# Reading the interface of a minibinder, mutation by mutation

The target is a ketopantoate reductase C-terminal domain-containing protein from Burkholderiales: MLDAAGLPTTASEDIRRDLWVKLLGNACANPLSVLTQASTDRLLDDAHTRAAYAQLMGECLAIGKAAGLAIEIDIATRMAQSRALGTVKTSMLQDLEAGRALELDAILGAPLECAARLGVEAPLMRTVLALARLRATPAG

The starting minibinder has 66 residues: DDDDERKLVIVEIYDKETGELVYRVSAYVDNDDEEDYFLFRVLMAGILNDLDFFGKYTMKIIEIKV

Co-folded model of the target and the binder:
Amino acid sequence: MLDAAGLPTTASEDIRRDLWVKLLGNACANPLSVLTQASTDRLLDDAHTRAAYAQLMGECLAIGKAAGLAIEIDIATRMAQSRALGTVKTSMLQDLEAGRALELDAILGAPLECAARLGVEAPLMRTVLALARLRATPAG
Amino acid sequence: DDDDERKLVIVEIYDKETGELVYRVSAYVDNDDEEDYFLFRVLMAGILNDLDFFGKYTMKIIEIKV
């Protein structure tokens, strides 16, 4: 009974926009929290990690724009919203602490592949992915 | 907490001009994080399959609590 449960509540293009906006939050907060072991509020309160967070968000937005996603996001406002929620550890940091696999391909790997095909430069995202992958790898 | 909301999540992708169903994929997820990762994978796969994804297709998400 697939169609009856969800049909009245699904919005058209807003769902794709909302999903991309959620991806932005994950792509910025999760890998940085794994690398720093800091909650989102700490990432956004420190001026240097806040700048890295903003650059990642800008890289994600550039990818979406190149892919034809027509959204306008005020980065400062979106970061303030994330700060307001940010005393809880990110899901990826919780995964790291529990020894679970990290979802780096979905959050950073795939967006980076999109960037390459679209001709969008995402150097911080690439660096963060490389660092996060090593952080997730057991010392052997 | 996160493991209280097991759902079947179904994504349907339609051609905007014809209205035809182009692709359907589903997954059982045990929490909001698993749902998010599934949806991100589907969105990224759509874009990687056709870089005009946002211009050509619509996406519908159906959630069924189990």
């Amino acid at each position: 009974m697939l169609d009856a449960a969800g049909l009245p509540t699904t919005a058209s293009e807003d769902i794709r926009r909302d999903l991309w906006v959620k991806l932005l939050g994950n792509a910025c907060a999760n890998p940085l929290s794994v690398l720093t072991q800091a909650s989102t509020d700490r990432l956004l309160d420190d001026a240097h990690t806040r700048a890295a967070y903003a650059q990642l968000m800008g890289e994600c937005l550039a990818i979406g724009k190149a892919a034809g996603l027509a959204i306008e996001i005020d980065i400062a406002t979106r970061m303030a919203q994330s700060r307001a929620l940010g005393t809880v550890k990110t899901s990826m940091l919780q995964d790291l602490e529990a020894g679970r696999a990290l979802e780096l391909d979905a959050i950073l790997g795939a967006p980076l592949e999109c960037a390459a095909r679209l001709g969008v430069e995402a150097p911080l995202m690439r660096t963060v992915l490389a660092l996060a992958r090593l952080r997730a790898t057991p010392a052997g | 907490d996160d493991d209280d909301e097991r759902k079947l999540v179904i994504v349907e992708i339609y051609d905007k001009e014809t209205g035809e169903l182009v692709y359907r994929v589903s997954a059982y997820v045990d929490n909001d994080d698993e749902e998010d990762y599934f949806l991100f994978r589907v969105l990224m796969a759509g874009i990687l399959n056709d870089l005009d994804f946002f211009g050509k297709y619509t996406m519908k998400i159906i959630e069924i609590k189990v």

The site is mostly helical, with nonpolar target residues such as Leu19, Trp20, Leu23 and Ile107 alongside charged Arg16, Lys22, Glu103 and Arg117. The binder meets it with its first helix, the following loop and its third strand. All structures and binding effects here are computed, not measured. Each round mutates the working design, the best binder so far, and is compared with it.

## The loop and the near end of the helix

Round 1. In the binder's loop, Phe53 touches target Arg16, and Phe54 covers target Arg16 and Ala67 to Leu69; in its strand, Lys60 grazes target Thr10. What do F53W, F54E and K60L do?

Result: Predicted affinity falls. Leu60 reaches target Ala11, but Trp53 has no lasting contact and Glu54 keeps only target Gly68. A carboxylate probably suits this largely nonpolar patch poorly.

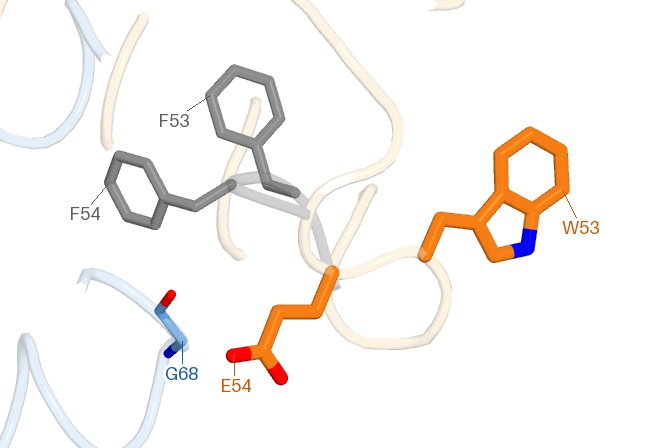
F54E and F53W near target Gly68, with the old binder laid onto the new pose, old side chains gray, new ones orange and target residues blue. Throughout, dashed lines are the polar contacts of just the one model drawn; only those that persist from model to model count as bonds in the text.

Round 2. The binder's helical Asp33 and Tyr37 meet target Ser91, the tyrosine hydrogen-bonding to it and touching target Glu103 and Ile107. Strand residue Ile61 touches target Ile15. How do D33R, Y37D and I61A fare?

Result: Computed binding is about unchanged. Arg33 forms a salt bridge with target Asp95 but nears target Arg100, while Asp37 lies beside target Glu103. Attraction and repulsion may offset each other.

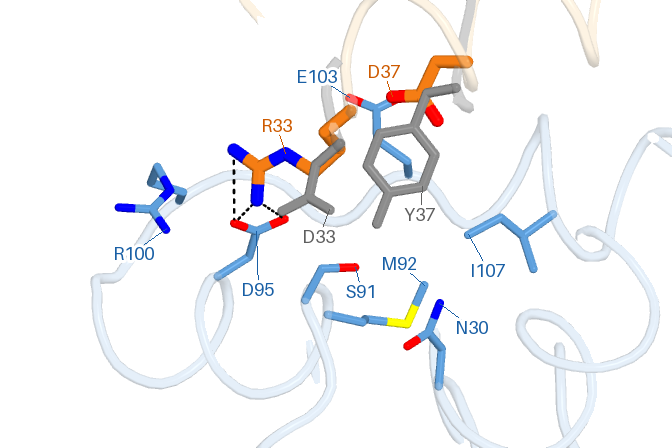
Y37D and D33R with target Ser91, Asp95, Arg100 and Glu103.

Round 3. What if Y37N and F54P remove the binder's rings beside target Glu103 and Leu69, respectively?

Result: The variant is predicted to bind far more weakly. It cannot be placed reliably, so contacts offer no explanation; proline might distort the loop.

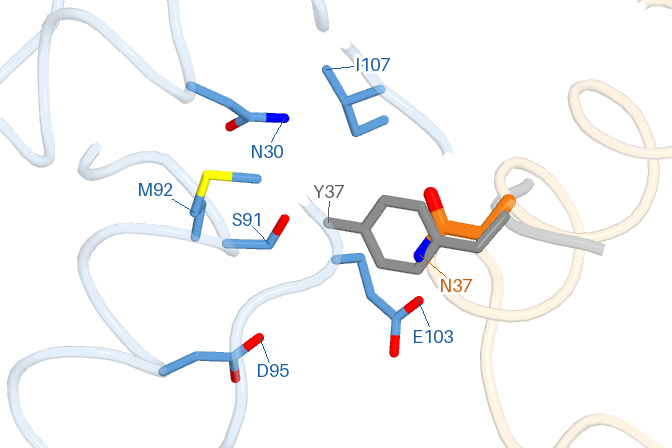
Y37N with target Ser91, Glu103 and Ile107.

## The helix face and its neighbors

Round 4. Mid-helix, binder Leu43 skims target Leu19 and Trp20, while Met44 rests against target Trp20, Leu23, Ala110 and Pro111. What follows from L43M and M44Y, with I61S beside target Ile15?

Result: Predicted affinity rises, and this becomes the working design. Met43 settles against target Leu19 and Trp20, Tyr44 adds target Cys114, and Ser61 pairs its backbone with target Ser12. Fuller nonpolar packing plausibly helps, though no mutation is isolated.

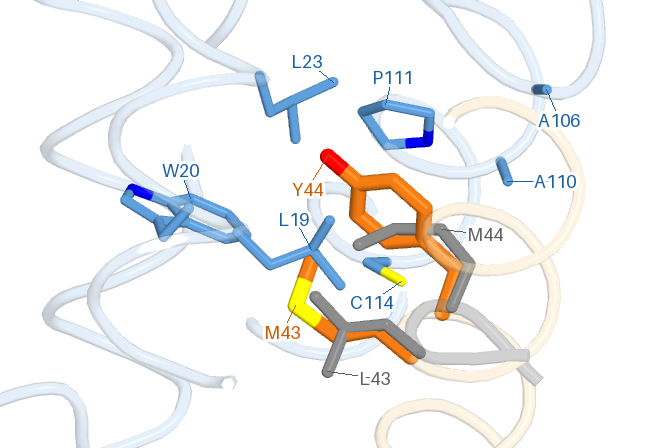
M44Y and L43M with target Leu19, Trp20, Leu23 and Cys114.

Round 5. In the binder's helix, Asp36 forms a salt bridge with target Lys22, and Leu48 touches target Glu113, Cys114 and Arg117. Loop residue Leu51 touches target Arg117 and Leu118. Where do D36Q, L48D and L51V lead?

Result: Computed binding goes down sharply. Gln36 hydrogen-bonds to target Asn26, Asp48 pairs with target Arg117, and Val51 keeps only target Leu118. The new polar contacts apparently cannot repay the lost packing and original salt bridge.

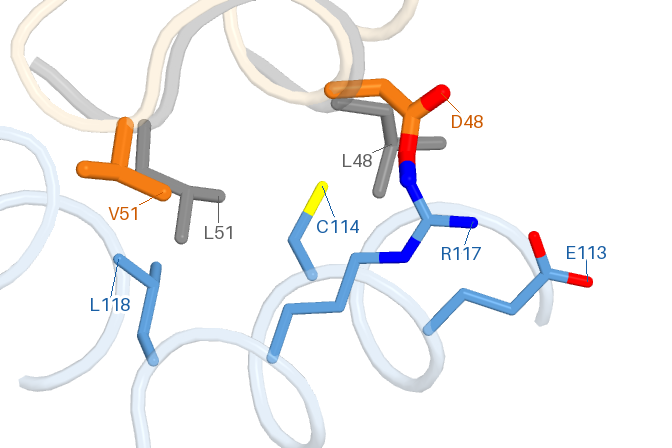
L48D and L51V with target Glu113, Cys114, Arg117 and Leu118.

Round 6. Binder Arg41, in the helix, forms a salt bridge with target Glu103, and Leu51 leans on target Arg117 and Leu118. What about R41H and L51Y?

Result: The pair is computed to be unfavorable. Tyr51 keeps the same partners, while His41 touches target Asp105 and Ala106 without a salt bridge. Losing that charge pair may be the cost.

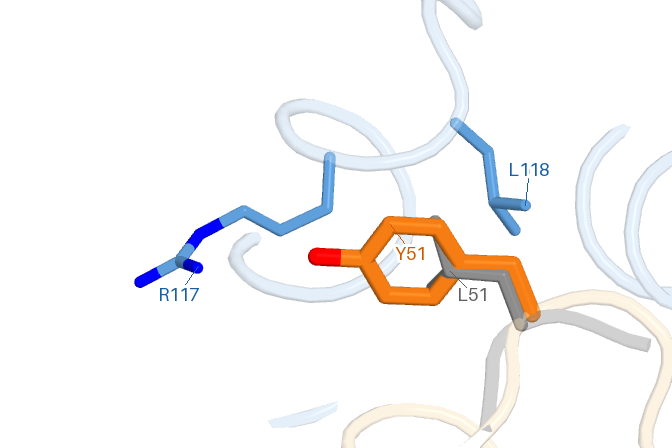
L51Y with target Arg117 and Leu118.

Round 7. The binder's loop residue Lys16 lies near target Arg16. Along its strand, Met59 makes backbone hydrogen bonds with target Asp14 and Ile15, and Lys65 with target Pro8. Do K16R, M59P and K65L matter?

Result: Predicted affinity holds about level. Pro59, lacking an amide hydrogen, loses the bond to target Asp14. Backbone pairing with target Ile15 and Pro8 survives, which may suffice.

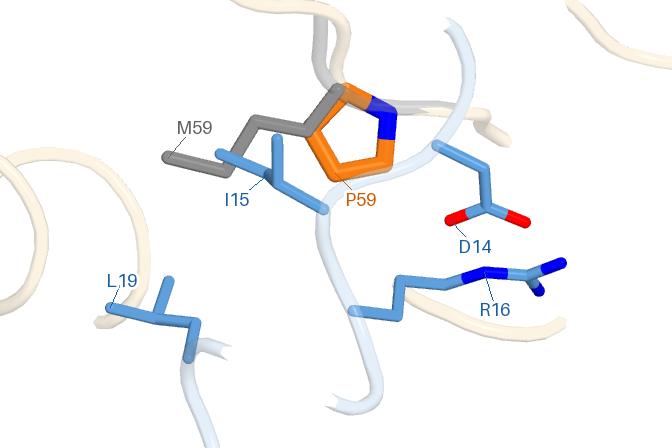
M59P with target Asp14, Ile15 and Arg16.

Round 8. Binder Phe40, in the helix, touches target Leu19, Lys22, Leu23, Asn26 and Ile107. Tyr37 bonds to target Ser91, and Phe54 covers target Arg16, Trp20 and Ala67 to Leu69. How do Y37L, F40Y and F54I compare?

Result: The variant is predicted to bind more tightly, and all three mutations carry forward. Tyr40 hydrogen-bonds to target Asn26 and the backbone of target Leu23, while Tyr44 now bonds to the backbone of target Ala106. Leu37 touches target Glu103, and Ile54 keeps most of the loop's contacts. Well-placed hydroxyls may explain the gain.

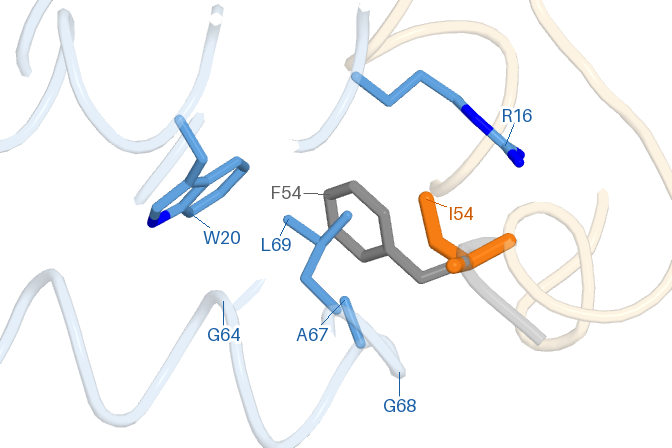
F54I with target Arg16, Trp20, Ala67 and Leu69.

## Around the loop and strand

Round 9. Binder Glu5, in a loop, has no lasting target contact, whereas Phe53 lies against target Arg16 and makes a backbone hydrogen bond to it. What do E5D and F53S bring?

Result: Computed binding goes up, and both join the working design. Asp5 stays out of contact and Ser53 only brushes target Arg16. Binder Lys60 gains target Ser12, but the strand loses backbone bonds to target Thr10 and Ser12. These contacts do not explain the improvement.

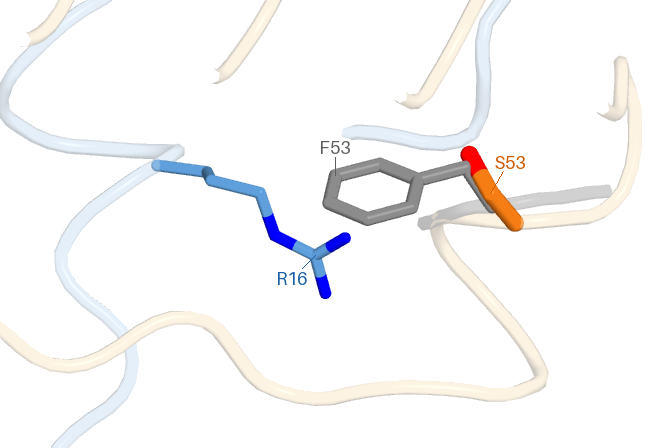
F53S with target Arg16.

Round 10. Binder Ile54 covers target Arg16 and Ala67 to Leu69. In the strand, Thr58 touches target Asp14, and binder Ile62 has no regular partner. What happens with I54M, T58A and I62P?

Result: Predicted affinity is much lower. Ala58 still touches target Asp14 and Pro62 grazes target Ile15, but Met54 disengages. Flexible methionine may anchor poorly, or proline may disturb the strand.

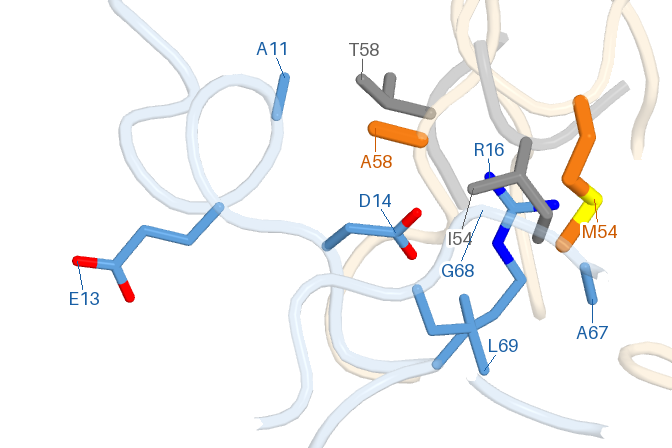
I54M and T58A with target Asp14, Arg16, Ala67 and Leu69.

Round 11. Binder Met43 touches target Arg16, Leu19 and Trp20, and Leu51 touches target Arg117 and Leu118. How do M43P and L51V fare, with I62L at a noncontacting position?

Result: They are computed to be strongly unfavorable, and no dependable binding arrangement emerges. Proline in mid-helix is the likeliest cause, since it interrupts helical hydrogen bonding.

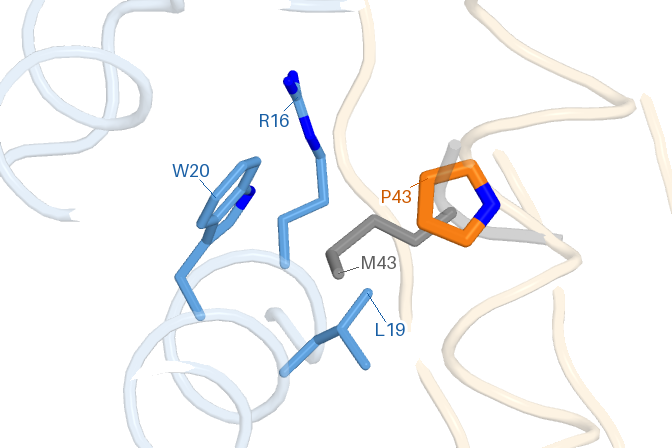
M43P with target Arg16, Leu19 and Trp20.

Round 12. The binder's helical Ile47 spans target Ala67 and Cys114, while Ser61 hardly reaches target Ile15. What comes of I47L and S61Y?

Result: Computed binding goes down. Tyr61 touches target Ala11, Ser12 and Ile15, and backbone pairing returns, but Leu47 loses target Ala67 and Tyr44 loses target Cys114. Helix packing may matter more than extra strand contact.

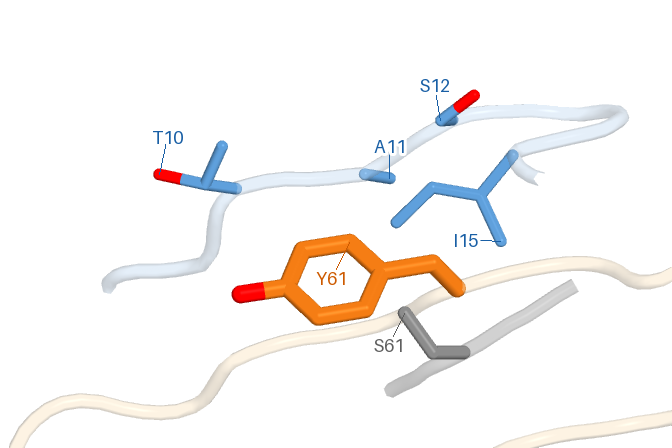
S61Y with target Thr10, Ala11, Ser12 and Ile15.

## The helix tyrosines and their surroundings

Round 13. Binder Tyr40 hydrogen-bonds to target Leu23 and Asn26, and Met59 makes backbone bonds with target Asp14 and Ile15. What do Y40F and M59Q change?

Result: Predicted affinity falls steeply, and the binder shifts. Phe40 still packs but cannot make the hydroxyl's bonds, and Gln59 keeps only target Arg16. Either loss could contribute.

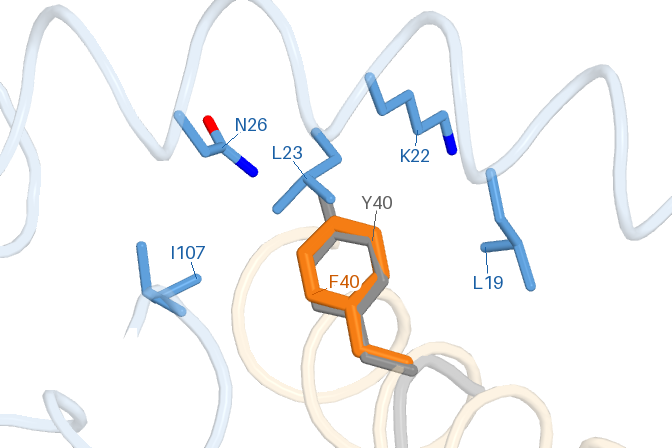
Y40F with target Leu19, Leu23, Asn26 and Ile107.

Round 14. Binder Tyr44 bonds to target Ala106, Leu51 touches target Arg117 and Leu118, and Ser53 grazes target Arg16. Which way do Y44F, L51P and S53F move things?

Result: This variant is predicted to bind more weakly. Phe53 regains target Arg16, but Phe44 loses target Ala106 and Pro51 loses target Leu118. The missing hydroxyl is one plausible cause.

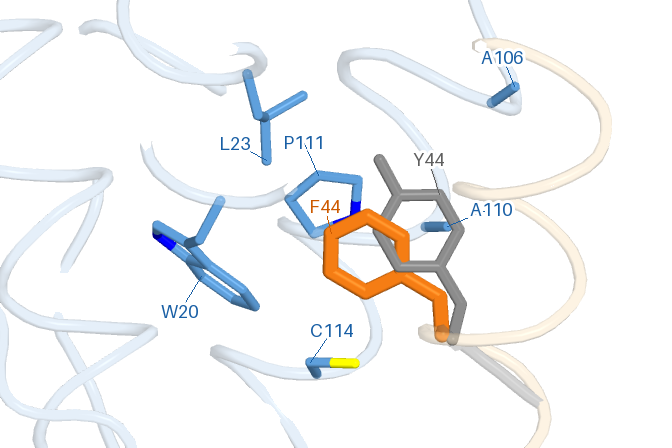
Y44F with target Trp20, Ala106 and Cys114.

Round 15. Binder Tyr40 and Tyr44 both lie against target Leu23, and Leu51 against target Leu118. What about Y40E, Y44K and L51F?

Result: Computed binding goes far down, leaving the binder's placement uncertain. Burying charges against this mostly nonpolar surface is probably costly.

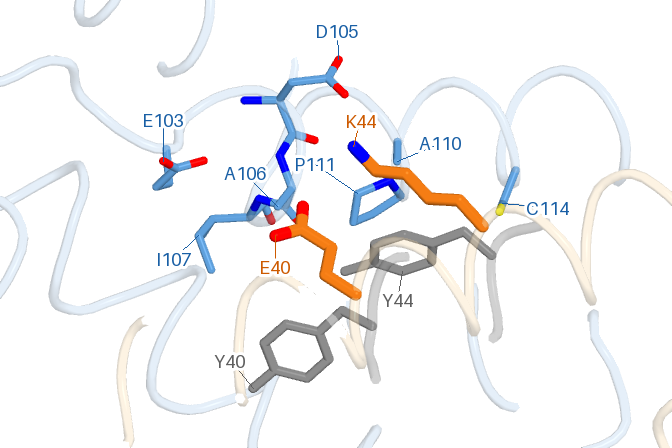
Y44K and Y40E, with the variant laid onto the earlier design's pose, near target Glu103, Ala106, Ile107 and Ala110.

Round 16. Binder Tyr44 bonds to target Ala106, and Met59 rests on target Ile15 and Arg16. How does Y44F fare alongside M59K?

Result: Predicted affinity is far lower, with no trustworthy model of the complex. Since Y44F still docks in round 14, suspicion falls on lysine, whose charge may repel target Arg16.

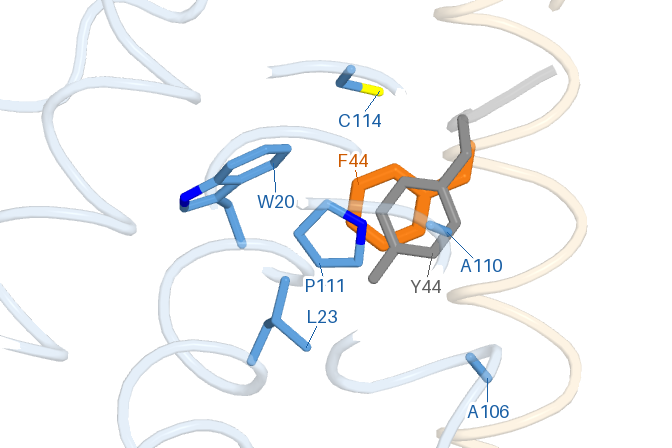
Y44F with target Leu23, Ala106 and Pro111.

Round 17. What if Y44F, at the bond to target Ala106, comes instead with I54F, at the loop's contact with target Arg16 and Ala67 to Leu69?

Result: The combination is computed to be unfavorable. Both rings pack, but Phe44 lacks the hydrogen bond to target Ala106 and Phe54 lacks the backbone bond to target Arg16. The hydroxyl again seems useful, though it is never removed alone.

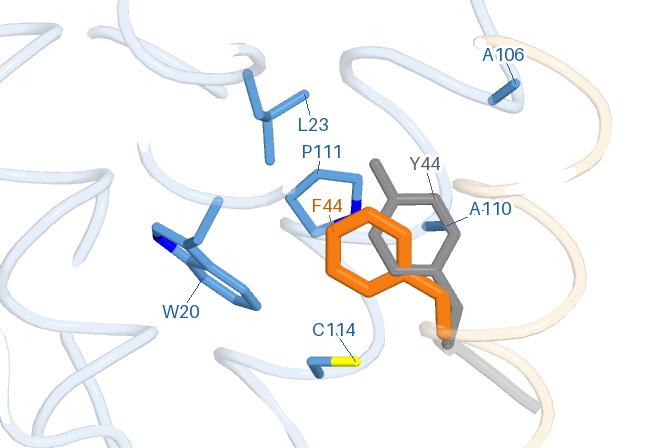
Y44F with target Trp20, Ala106 and Ala110.

Round 18. Binder Asp33 now just skims target Ser91, while Ile54 holds target Arg16 and Ala67 to Leu69. What do D33Q and I54V do?

Result: Predicted affinity is essentially the same, and the working design stays. Gln33 remains peripheral and Val54 keeps isoleucine's contacts, suggesting that a smaller branched side chain suffices.

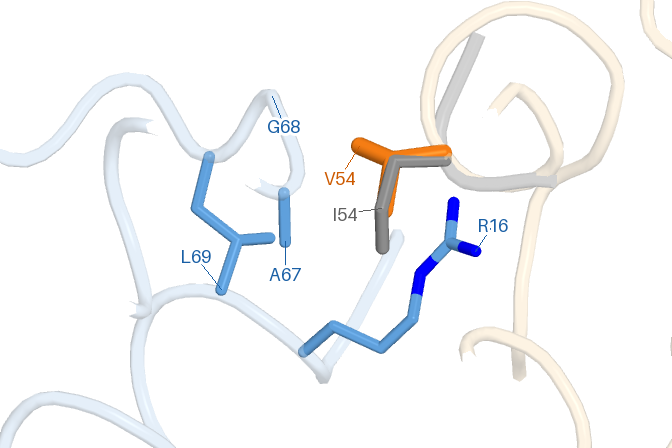
I54V with target Arg16, Ala67, Gly68 and Leu69.

## The whole interface

The best design comes from round 9 and carries E5D, Y37L, F40Y, L43M, M44Y, F53S, F54I and I61S. It has a confidently modelled interface and is predicted to bind far more tightly than the start.

Its sequence is: DDDDDRKLVIVEIYDKETGELVYRVSAYVDNDDEEDLFLYRVMYAGILNDLDSIGKYTMKSIEIKV

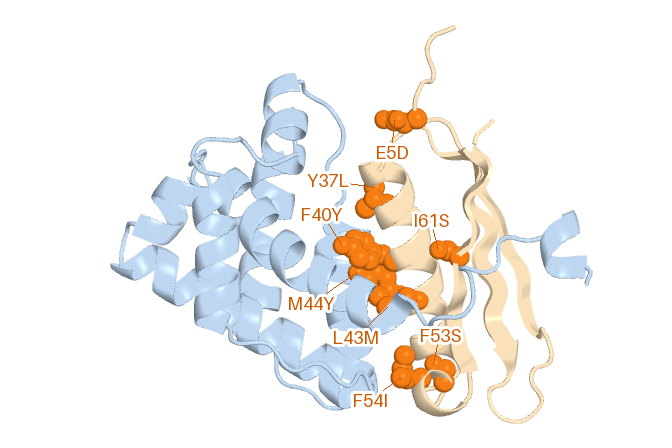
The final complex, with the target pale blue, the binder pale orange and side chains that differ from the start as orange spheres.

What does this target want? Because mutations come in groups, each preference is an inference. The predictions favor an unbroken binder helix with tyrosines at 40 and 44, their rings packed around target Leu23 and their hydroxyls bonded to target Asn26 and nearby backbone. They favor nonpolar support from binder Met43, Ile47, Leu48 and Leu51, with binder Asp36 and Arg41 opposite target Lys22 and Glu103.

Beyond the helix, they favor isoleucine or valine at binder position 54, need no ring at 53, and accept methionine or proline at 59, both of which preserve backbone pairing with target Ile15. They disfavor charges at binder positions 40, 44, 48, 54 and 59, proline in mid-helix, and extra strand contacts that come at the expense of helix packing.